# Design review: a minibinder against a DUF4364 domain-containing protein

The target was a DUF4364 domain-containing protein from Eubacteriales.

Target sequence: MNENTEKIIEPKMRFDAFMANVKDGGLRSVSSIYMLVCYIVANMNKRVSAATIIEAVNDAMIANYFEISDAVNKLIKAGTINEGDDKMLYMDEQDVKEIALIEKDLPLTIRQRSIKACQKVIARESYKRENKVICEQVDGGYKVHLKVSDNTTDFMNLELFAVTDTQAELIKDKFISDPAAVYETLIDAIFNN

Starting binder sequence: STADELRKVLFELYNIFEEKYPEKLGGNKEVVYQRIVEVEEDDIEFWEELVNFFEMLVKRVDNEELRRKIEEAKKLFEKLKEEYS

Predicted structure:
Amino acid sequence: MNENTEKIIEPKMRFDAFMANVKDGGLRSVSSIYMLVCYIVANMNKRVSAATIIEAVNDAMIANYFEISDAVNKLIKAGTINEGDDKMLYMDEQDVKEIALIEKDLPLTIRQRSIKACQKVIARESYKRENKVICEQVDGGYKVHLKVSDNTTDFMNLELFAVTDTQAELIKDKFISDPAAVYETLIDAIFNN
Amino acid sequence: STADELRKVLFELYNIFEEKYPEKLGGNKEVVYQRIVEVEEDDIEFWEELVNFFEMLVKRVDNEELRRKIEEAKKLFEKLKEEYS
């Protein structure tokens, strides 16, 4: 059995574990991670789940998986953030206003990276649920419809023209092989340029 | 024990990822290994975080052995949760 779990992990060891999977420009304190989670929920109210925030912040290397997971869970338990039956996180309008007053305490790049990362994860999960590729024969060729949606939101609705069924099938095959990558490329082009 | 069985399955998942998909572990490699070692039997929230971590990774690869093992881990976690409810 490991030593007593109530014993505080040595400050250096805890600090090293905290920084695992964090690259330069990531968050370096627990209070900053709490603020980031509140910022994300305030700006994506009822559009983001705990799982999405955790995966996104980890993927963007802003904080390690376990530190962000612990923070989200603590904020839900404290009632600072609420989790609906649909697993979407929310806070009331007054709390959103309070976050807006202090959000500048987080670096602008962290705020932008975190929202973009969440959008990428949402798009990836949408691909798993409701990806559609429809080829429609038209005069002179084919229209290839590439759609990612859920019950309430179309995340991407793209229409490409192909002269031949061979070209249409190639577009379809490339999209189906990794639709998340296609959407991520589009989002990156819009937000990083 | 159920906890011992779950720890064994989590180590098996870790070992497959380390061998075949080390990039998926990324910067979490050392932290996740240490947490599998250290998780206490009754720390249900921490067991859940570990299972959720590996489920996230399994969804990103096409590997039937990993899919079987994550389902086994999830069953063991539910059994462990009931034992401490």

All structures and binding effects described here were computed, and none should be taken as an experimental result.

## 1. Glu45Trp

Glu45, in helix 3 of the starting binder, formed a salt bridge with target Lys77. In the model, Glu45Trp appeared to leave the binder about as good at binding as before. The pose shifted, and the tryptophan rested against target Ser69 and Asn73. That packing may have offset the lost charge pair. The starting design was retained.

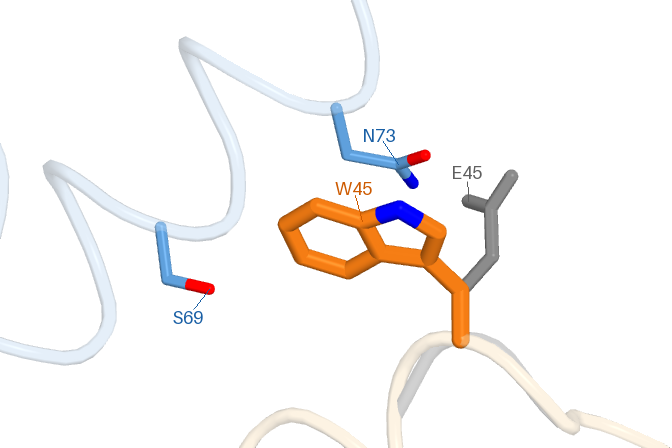
Glu45Trp with the old binder laid onto the new pose, showing the old side chain in gray, the new one in orange, and target Ser69 and Asn73 in blue. Each close-up shows one of several predicted models, with close polar atoms joined by dashes; only those that persist from model to model count as bonds in the text.

## 2. Glu40Asp

Glu40 lay in a binder loop and had no stable contact with the target. Engineered into the starting design, Glu40Asp roughly preserved predicted binding. The aspartate made no lasting contact either, so shortening this side chain while keeping its charge probably changed little at the interface. The mutation was not kept.

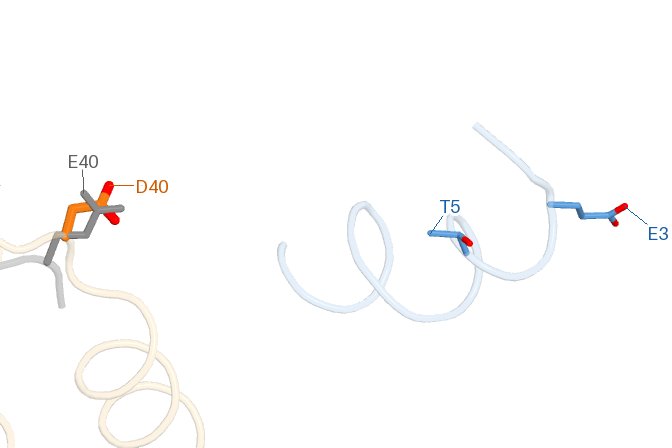
Glu40Asp, shown with target Glu3 and Thr5.

## 3. Arg60Gln

Binder Arg60, in helix 3, lay against target Glu55 and formed salt bridges with it and Asp59, but also sat near the positive charge of target Arg124. The Arg60Gln mutant was expected to bind about as avidly as the starting design. Glutamine hydrogen-bonded to both acidic residues. Those bonds, with relief from the nearby like charge, plausibly compensated for the salt bridges. Arg60 stayed.

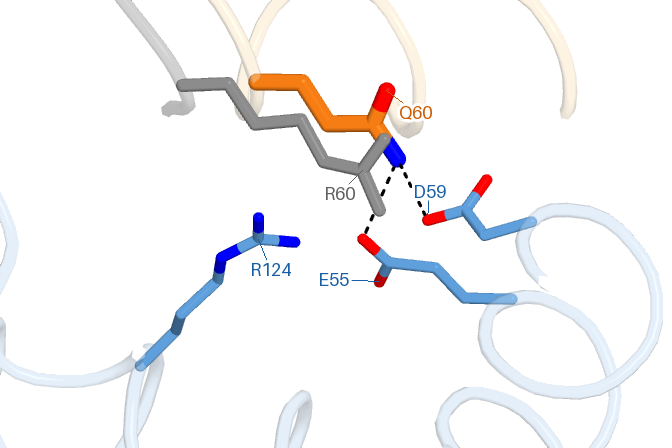
Arg60Gln beside target Glu55, Asp59 and Arg124.

## 4. Gly27Gln

Gly27, in the binder loop before helix 2, hydrogen-bonded through its backbone to target Asn21. Once Gly27Gln was introduced, the modelled interaction strengthened greatly. In a shifted pose, the glutamine hydrogen-bonded to the backbone of target Asn58 and Ala63 and to the Asn58 side chain, and nestled against Met61 and Asn64. An amide can both donate and accept hydrogen bonds, which probably suited the available backbone groups in and beside this target loop. This mutant became the best design so far.

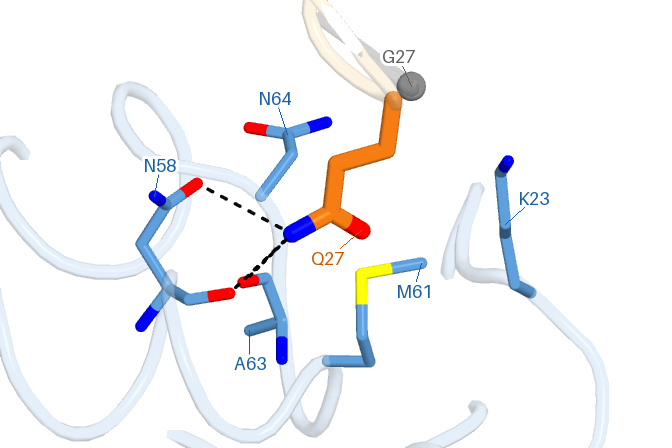
Gly27Gln with target Asn58, Met61, Ala63 and Asn64, the old binder laid onto the new pose.

## 5. Met56Ile

Met56, in binder helix 3, lay against target Glu55 and Tyr65. Met56Ile yielded a binder predicted to grip the target far less firmly than the best design so far. Isoleucine only grazed Tyr65, and binder Arg60 also lost its packing against target Glu55. Although still hydrophobic, the shorter, branched side chain apparently lacked the reach of methionine. Met56 was retained.

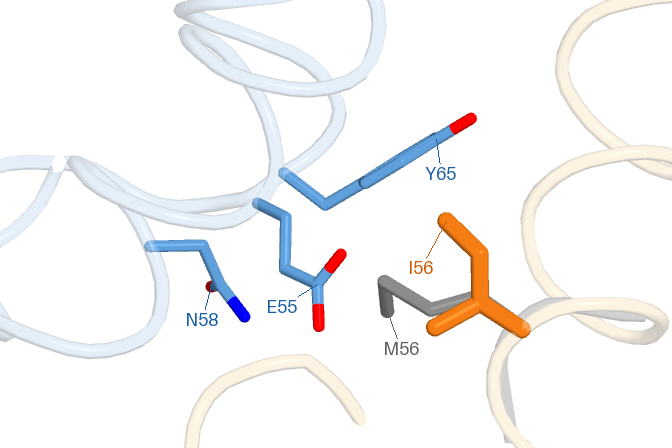
Met56Ile near target Glu55, Asn58 and Tyr65.

## 6. Met56Thr

The same methionine, with its contacts to target Glu55 and Tyr65, was next changed to threonine. Relative to the best design so far, Met56Thr made a much poorer binder in the prediction. The mutant could not be placed reliably on the target, so its contacts offered no explanation. Threonine is short and branched like isoleucine, suggesting again that length and flexibility mattered. The mutation was dropped.

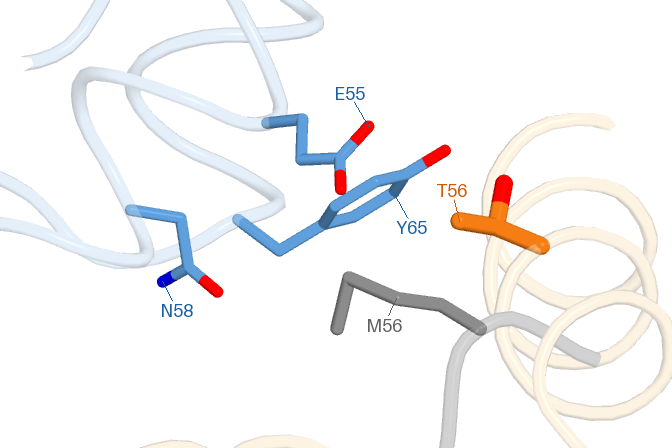
Met56Thr, shown with target Glu55, Asn58 and Tyr65.

## 7. Glu49Ile

Glu49, in binder helix 3, touched target Phe66 and Ser69 and hydrogen-bonded to the serine, with its negative charge close to target Asp70. In the model, Glu49Ile appeared to leave the binder better at binding. Isoleucine fitted against target Tyr65, Phe66 and Ser69, while binder Glu45 gained a hydrogen bond to target Asn73. Removing the repulsion and offering a nonpolar surface to the aromatic rings probably outweighed the lost bond to serine. Glu49Ile was carried forward with Gly27Gln.

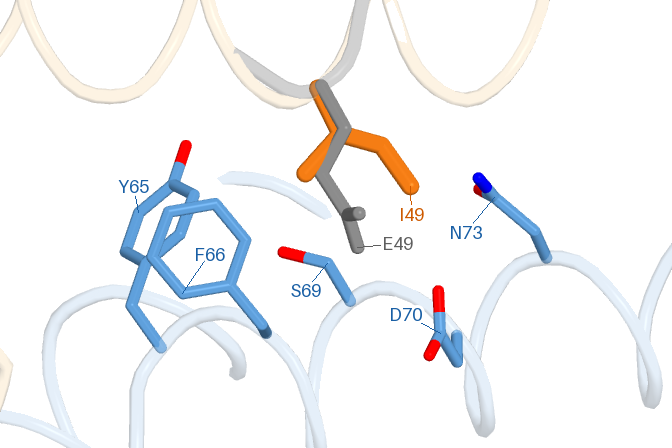
Glu49Ile with target Tyr65, Phe66, Ser69, Asp70 and Asn73, the old binder laid onto the new pose.

## 8. Phe53Val

Binder Phe53, a turn further along helix 3, rested against target Tyr65 and Phe66. Engineered into the best design so far, Phe53Val sharply loosened predicted binding. No trustworthy arrangement of the complex emerged, leaving the new contacts unknown. A reasonable inference was that valine could not replace the broad ring that had met these aromatic residues. Phe53 stayed.

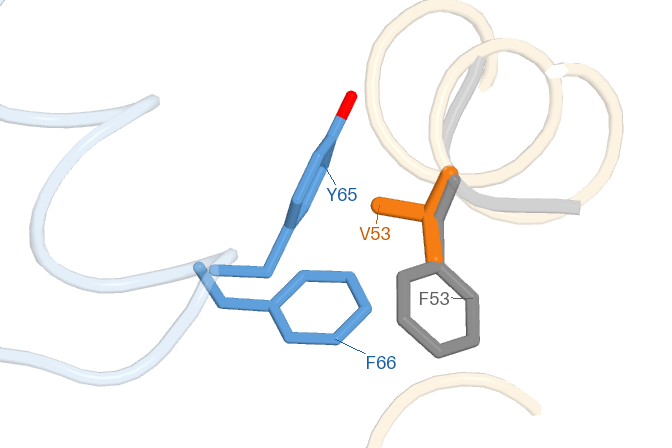
Phe53Val with target Tyr65 and Phe66, the mutant laid onto the earlier design's pose.

## 9. Arg60Asp

Binder Arg60 still paired with target Glu55 and Asp59, close to target Arg124. The Arg60Asp mutant was expected to bind far less avidly than the best design so far. Aspartate held no stable contact with the target, although binder Phe53 gained a backbone hydrogen bond to target Tyr65. Unlike arginine or glutamine, aspartate had no side-chain hydrogen bond to donate to the acidic pair, and was probably repelled by it. The mutation was discarded.

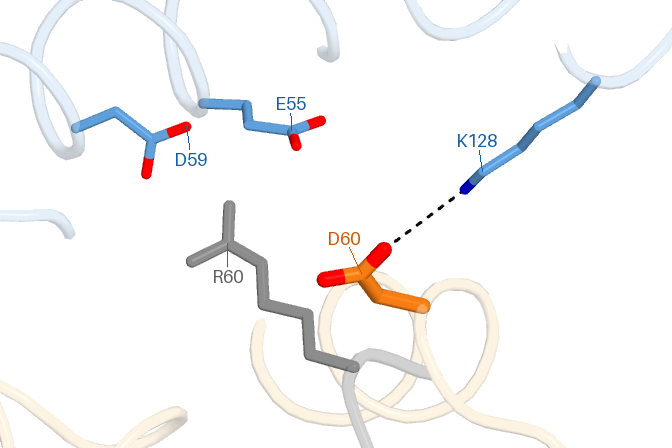
Arg60Asp, shown with target Glu55, Asp59 and Lys128.

## 10. Gln27Tyr

Gln27, in the binder loop, hydrogen-bonded to target Asn58 and Ala63 and touched Met61 and Asn64. Once Gln27Tyr was introduced, the computed interaction weakened greatly. Tyrosine kept only the contact with Asn64, and a backbone hydrogen bond gained between binder Phe53 and target Tyr65 did not make up the difference. The value of glutamine therefore seemed to lie in its amide bonding, which a bulky ring could not reproduce. Gln27 was kept.

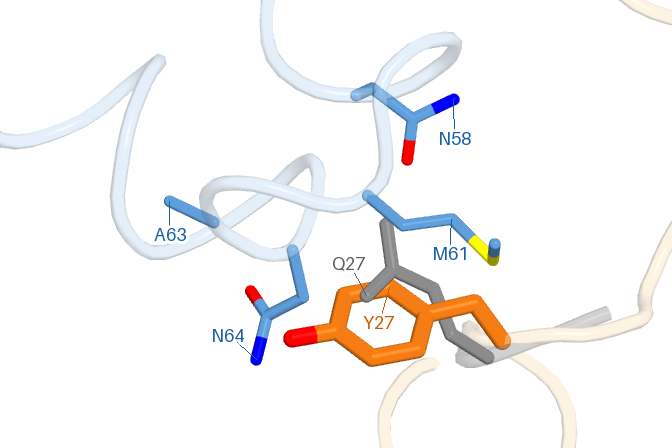
Gln27Tyr beside target Asn58, Met61, Ala63 and Asn64.

## 11. Arg35His

Arg35, in binder helix 2, leaned on target Phe66 and formed a salt bridge with Asp70. Arg35His yielded a binder predicted to grip about as firmly as the best design so far. Histidine kept the Phe66 contact without the salt bridge. As the pose shifted, binder Asn28 also reached Phe66, and binder Glu45 lost its hydrogen bond to target Asn73. The salt bridge appeared dispensable, perhaps because Phe66 remained well covered. Arg35 was left in place.

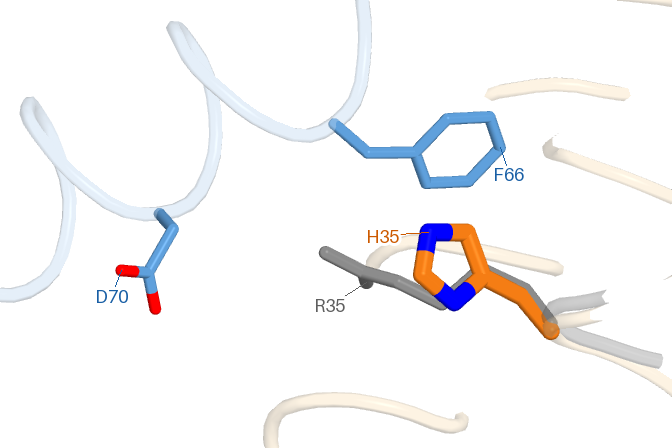
Arg35His next to target Phe66 and Asp70.

## 12. Phe53Met

This mutant put methionine in place of binder Phe53, whose ring met target Tyr65 and Phe66. Relative to the best design so far, Phe53Met made a far poorer binder in the model. Methionine still touched both residues, and both it and binder Ile49 made backbone hydrogen bonds to Tyr65. However, the pose moved and binder Glu45 lost its bond to target Asn73. The contacts alone did not explain so large a loss, but together with the valine result, it suggested a need for a flat, rigid ring. Phe53 was retained.

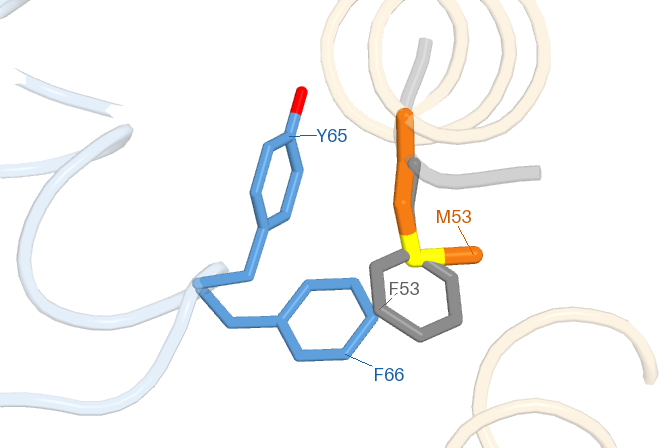
Phe53Met against target Tyr65 and Phe66.

## 13. Val31Thr

Val31, in binder helix 2, sat against target Phe66. In the model, Val31Thr appeared to leave the binder worse at binding. Threonine kept that contact, binder Asn28 also reached Phe66, and binder Phe53 gained a backbone hydrogen bond to target Tyr65, so no missing contact accounted for the result. Threonine has nearly the shape of valine, and the likely cost was placing a hydroxyl against a nonpolar ring. The mutation was not kept.

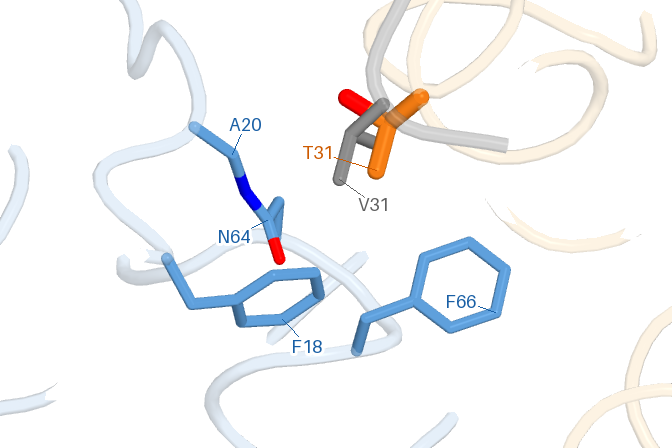
Val31Thr, shown with target Phe18, Ala20, Asn64 and Phe66.

## 14. Asn28Phe

Asn28, at the start of binder helix 2, hydrogen-bonded to target Asn58 and the backbone of Tyr65. Engineered into the best design so far, Asn28Phe greatly loosened computed binding. The ring touched target Asn21, Asn64, Tyr65 and Phe66 in an altered pose. Neighboring binder Gln27 lost its hold on target Asn58 and Met61, and gained a bond to the backbone of Asn21. The added bulk apparently disrupted a polar network worth more than the new packing. Asn28 stayed.

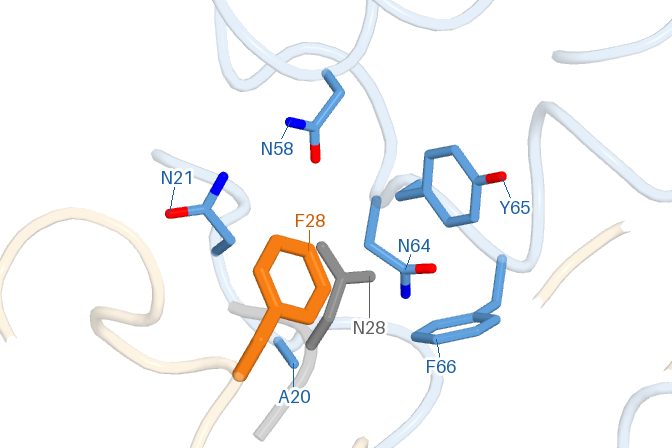
Asn28Phe among target Asn21, Asn58, Asn64, Tyr65 and Phe66.

## 15. Glu38Trp

Glu38, in binder helix 2, had no persistent contact with the target. The Glu38Trp mutant was expected to bind less avidly than the best design so far. Tryptophan found no stable partner either, so the contacts did not explain the decline. A large hydrophobic group in place of a charged one may have affected the binder itself. Glu38 was retained.

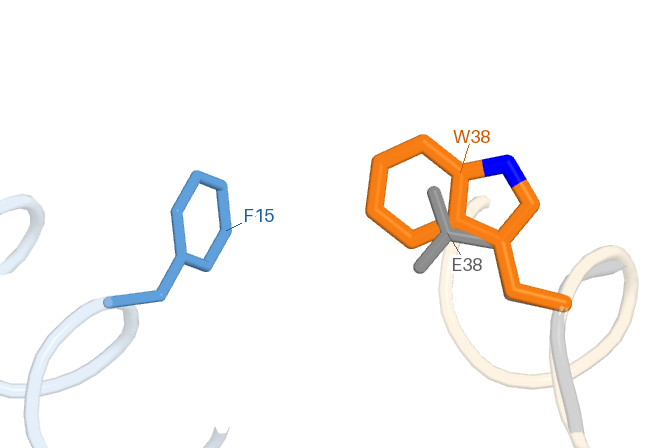
Glu38Trp with target Phe15, the old binder laid onto the new pose.

## 16. Val31Trp

Binder Val31, in contact with target Phe66, was this time replaced by tryptophan. Once Val31Trp was introduced, the predicted interaction became much weaker. Tryptophan still touched Phe66, but the binder sat differently on the target, possibly because the indole was too large for the space. Taken with the threonine result, this pointed to a site suited to a small, nonpolar side chain. The mutation was dropped.

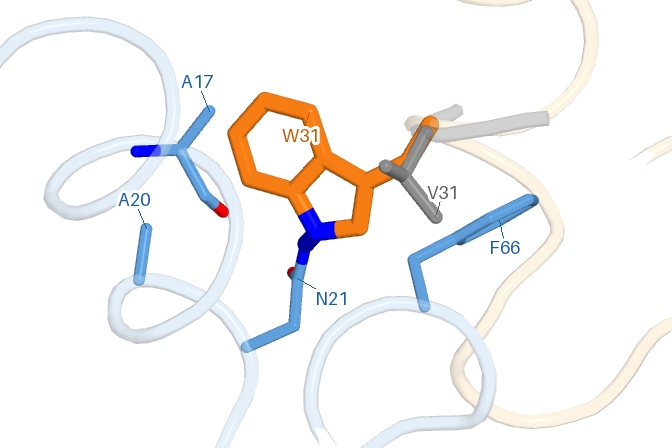
Val31Trp with target Ala17, Ala20, Asn21 and Phe66, the old binder laid onto the new pose.

## 17. Phe46Gln

Phe46, in binder helix 3, made only glancing contact with target Asp70. Phe46Gln yielded a binder predicted to grip the target more firmly than the best design so far. Glutamine hydrogen-bonded to Asp70, and binder Asn28 gained contact with target Phe66. An amide was probably a better neighbor for the carboxylate than a nonpolar ring had been. The mutation was carried forward.

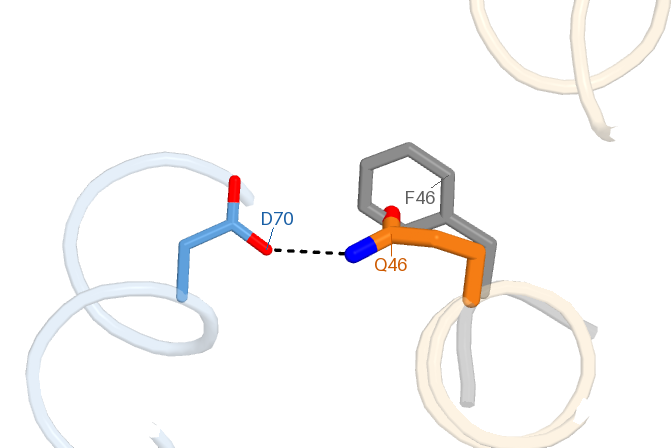
Phe46Gln beside target Asp70.

## The final design and what the predictions favored

The best design overall was Gly27Gln/Phe46Gln/Glu49Ile. It was predicted to bind far better than the starting design, and its interface was modelled with confidence.

Final binder sequence: STADELRKVLFELYNIFEEKYPEKLGQNKEVVYQRIVEVEEDDIEQWEILVNFFEMLVKRVDNEELRRKIEEAKKLFEKLKEEYS

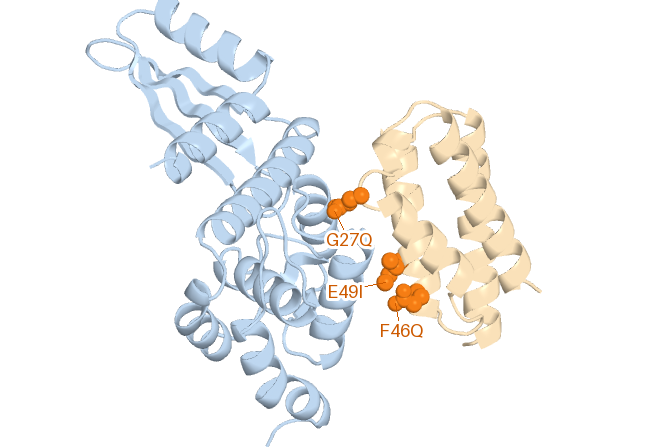
The whole final complex, with the target in pale blue, the binder in pale orange and the Gly27Gln/Phe46Gln/Glu49Ile side chains as orange spheres.

The predictions favored a closely fitted nonpolar surface around target Tyr65 and Phe66. On the binder, that meant an aromatic ring at position 53, a long, flexible methionine at 56, isoleucine at 49 and a small hydrophobic residue at 31. Binder Val32 and Leu50 also touched target Phe66 but were never varied.

Around that core, the models favored well-placed amides: binder Gln27 and Asn28 for target Asn58 and the nearby backbone, and binder Gln46 for target Asp70. Binder position 60 suited a long hydrogen-bond donor, arginine or glutamine, facing target Glu55 and Asp59. The salt bridges from binder positions 35, 45 and 60 could each be given up with little predicted change when the replacement still touched the target.

The changes to avoid in the binder, by these predictions, were acidic residues at 49 or 60, short branched residues at 56, loss of the ring at 53, a polar group at 31, and bulky aromatics at 27, 28 or 31. Tryptophan at 38 was also disfavored, despite making no stable contact with the target.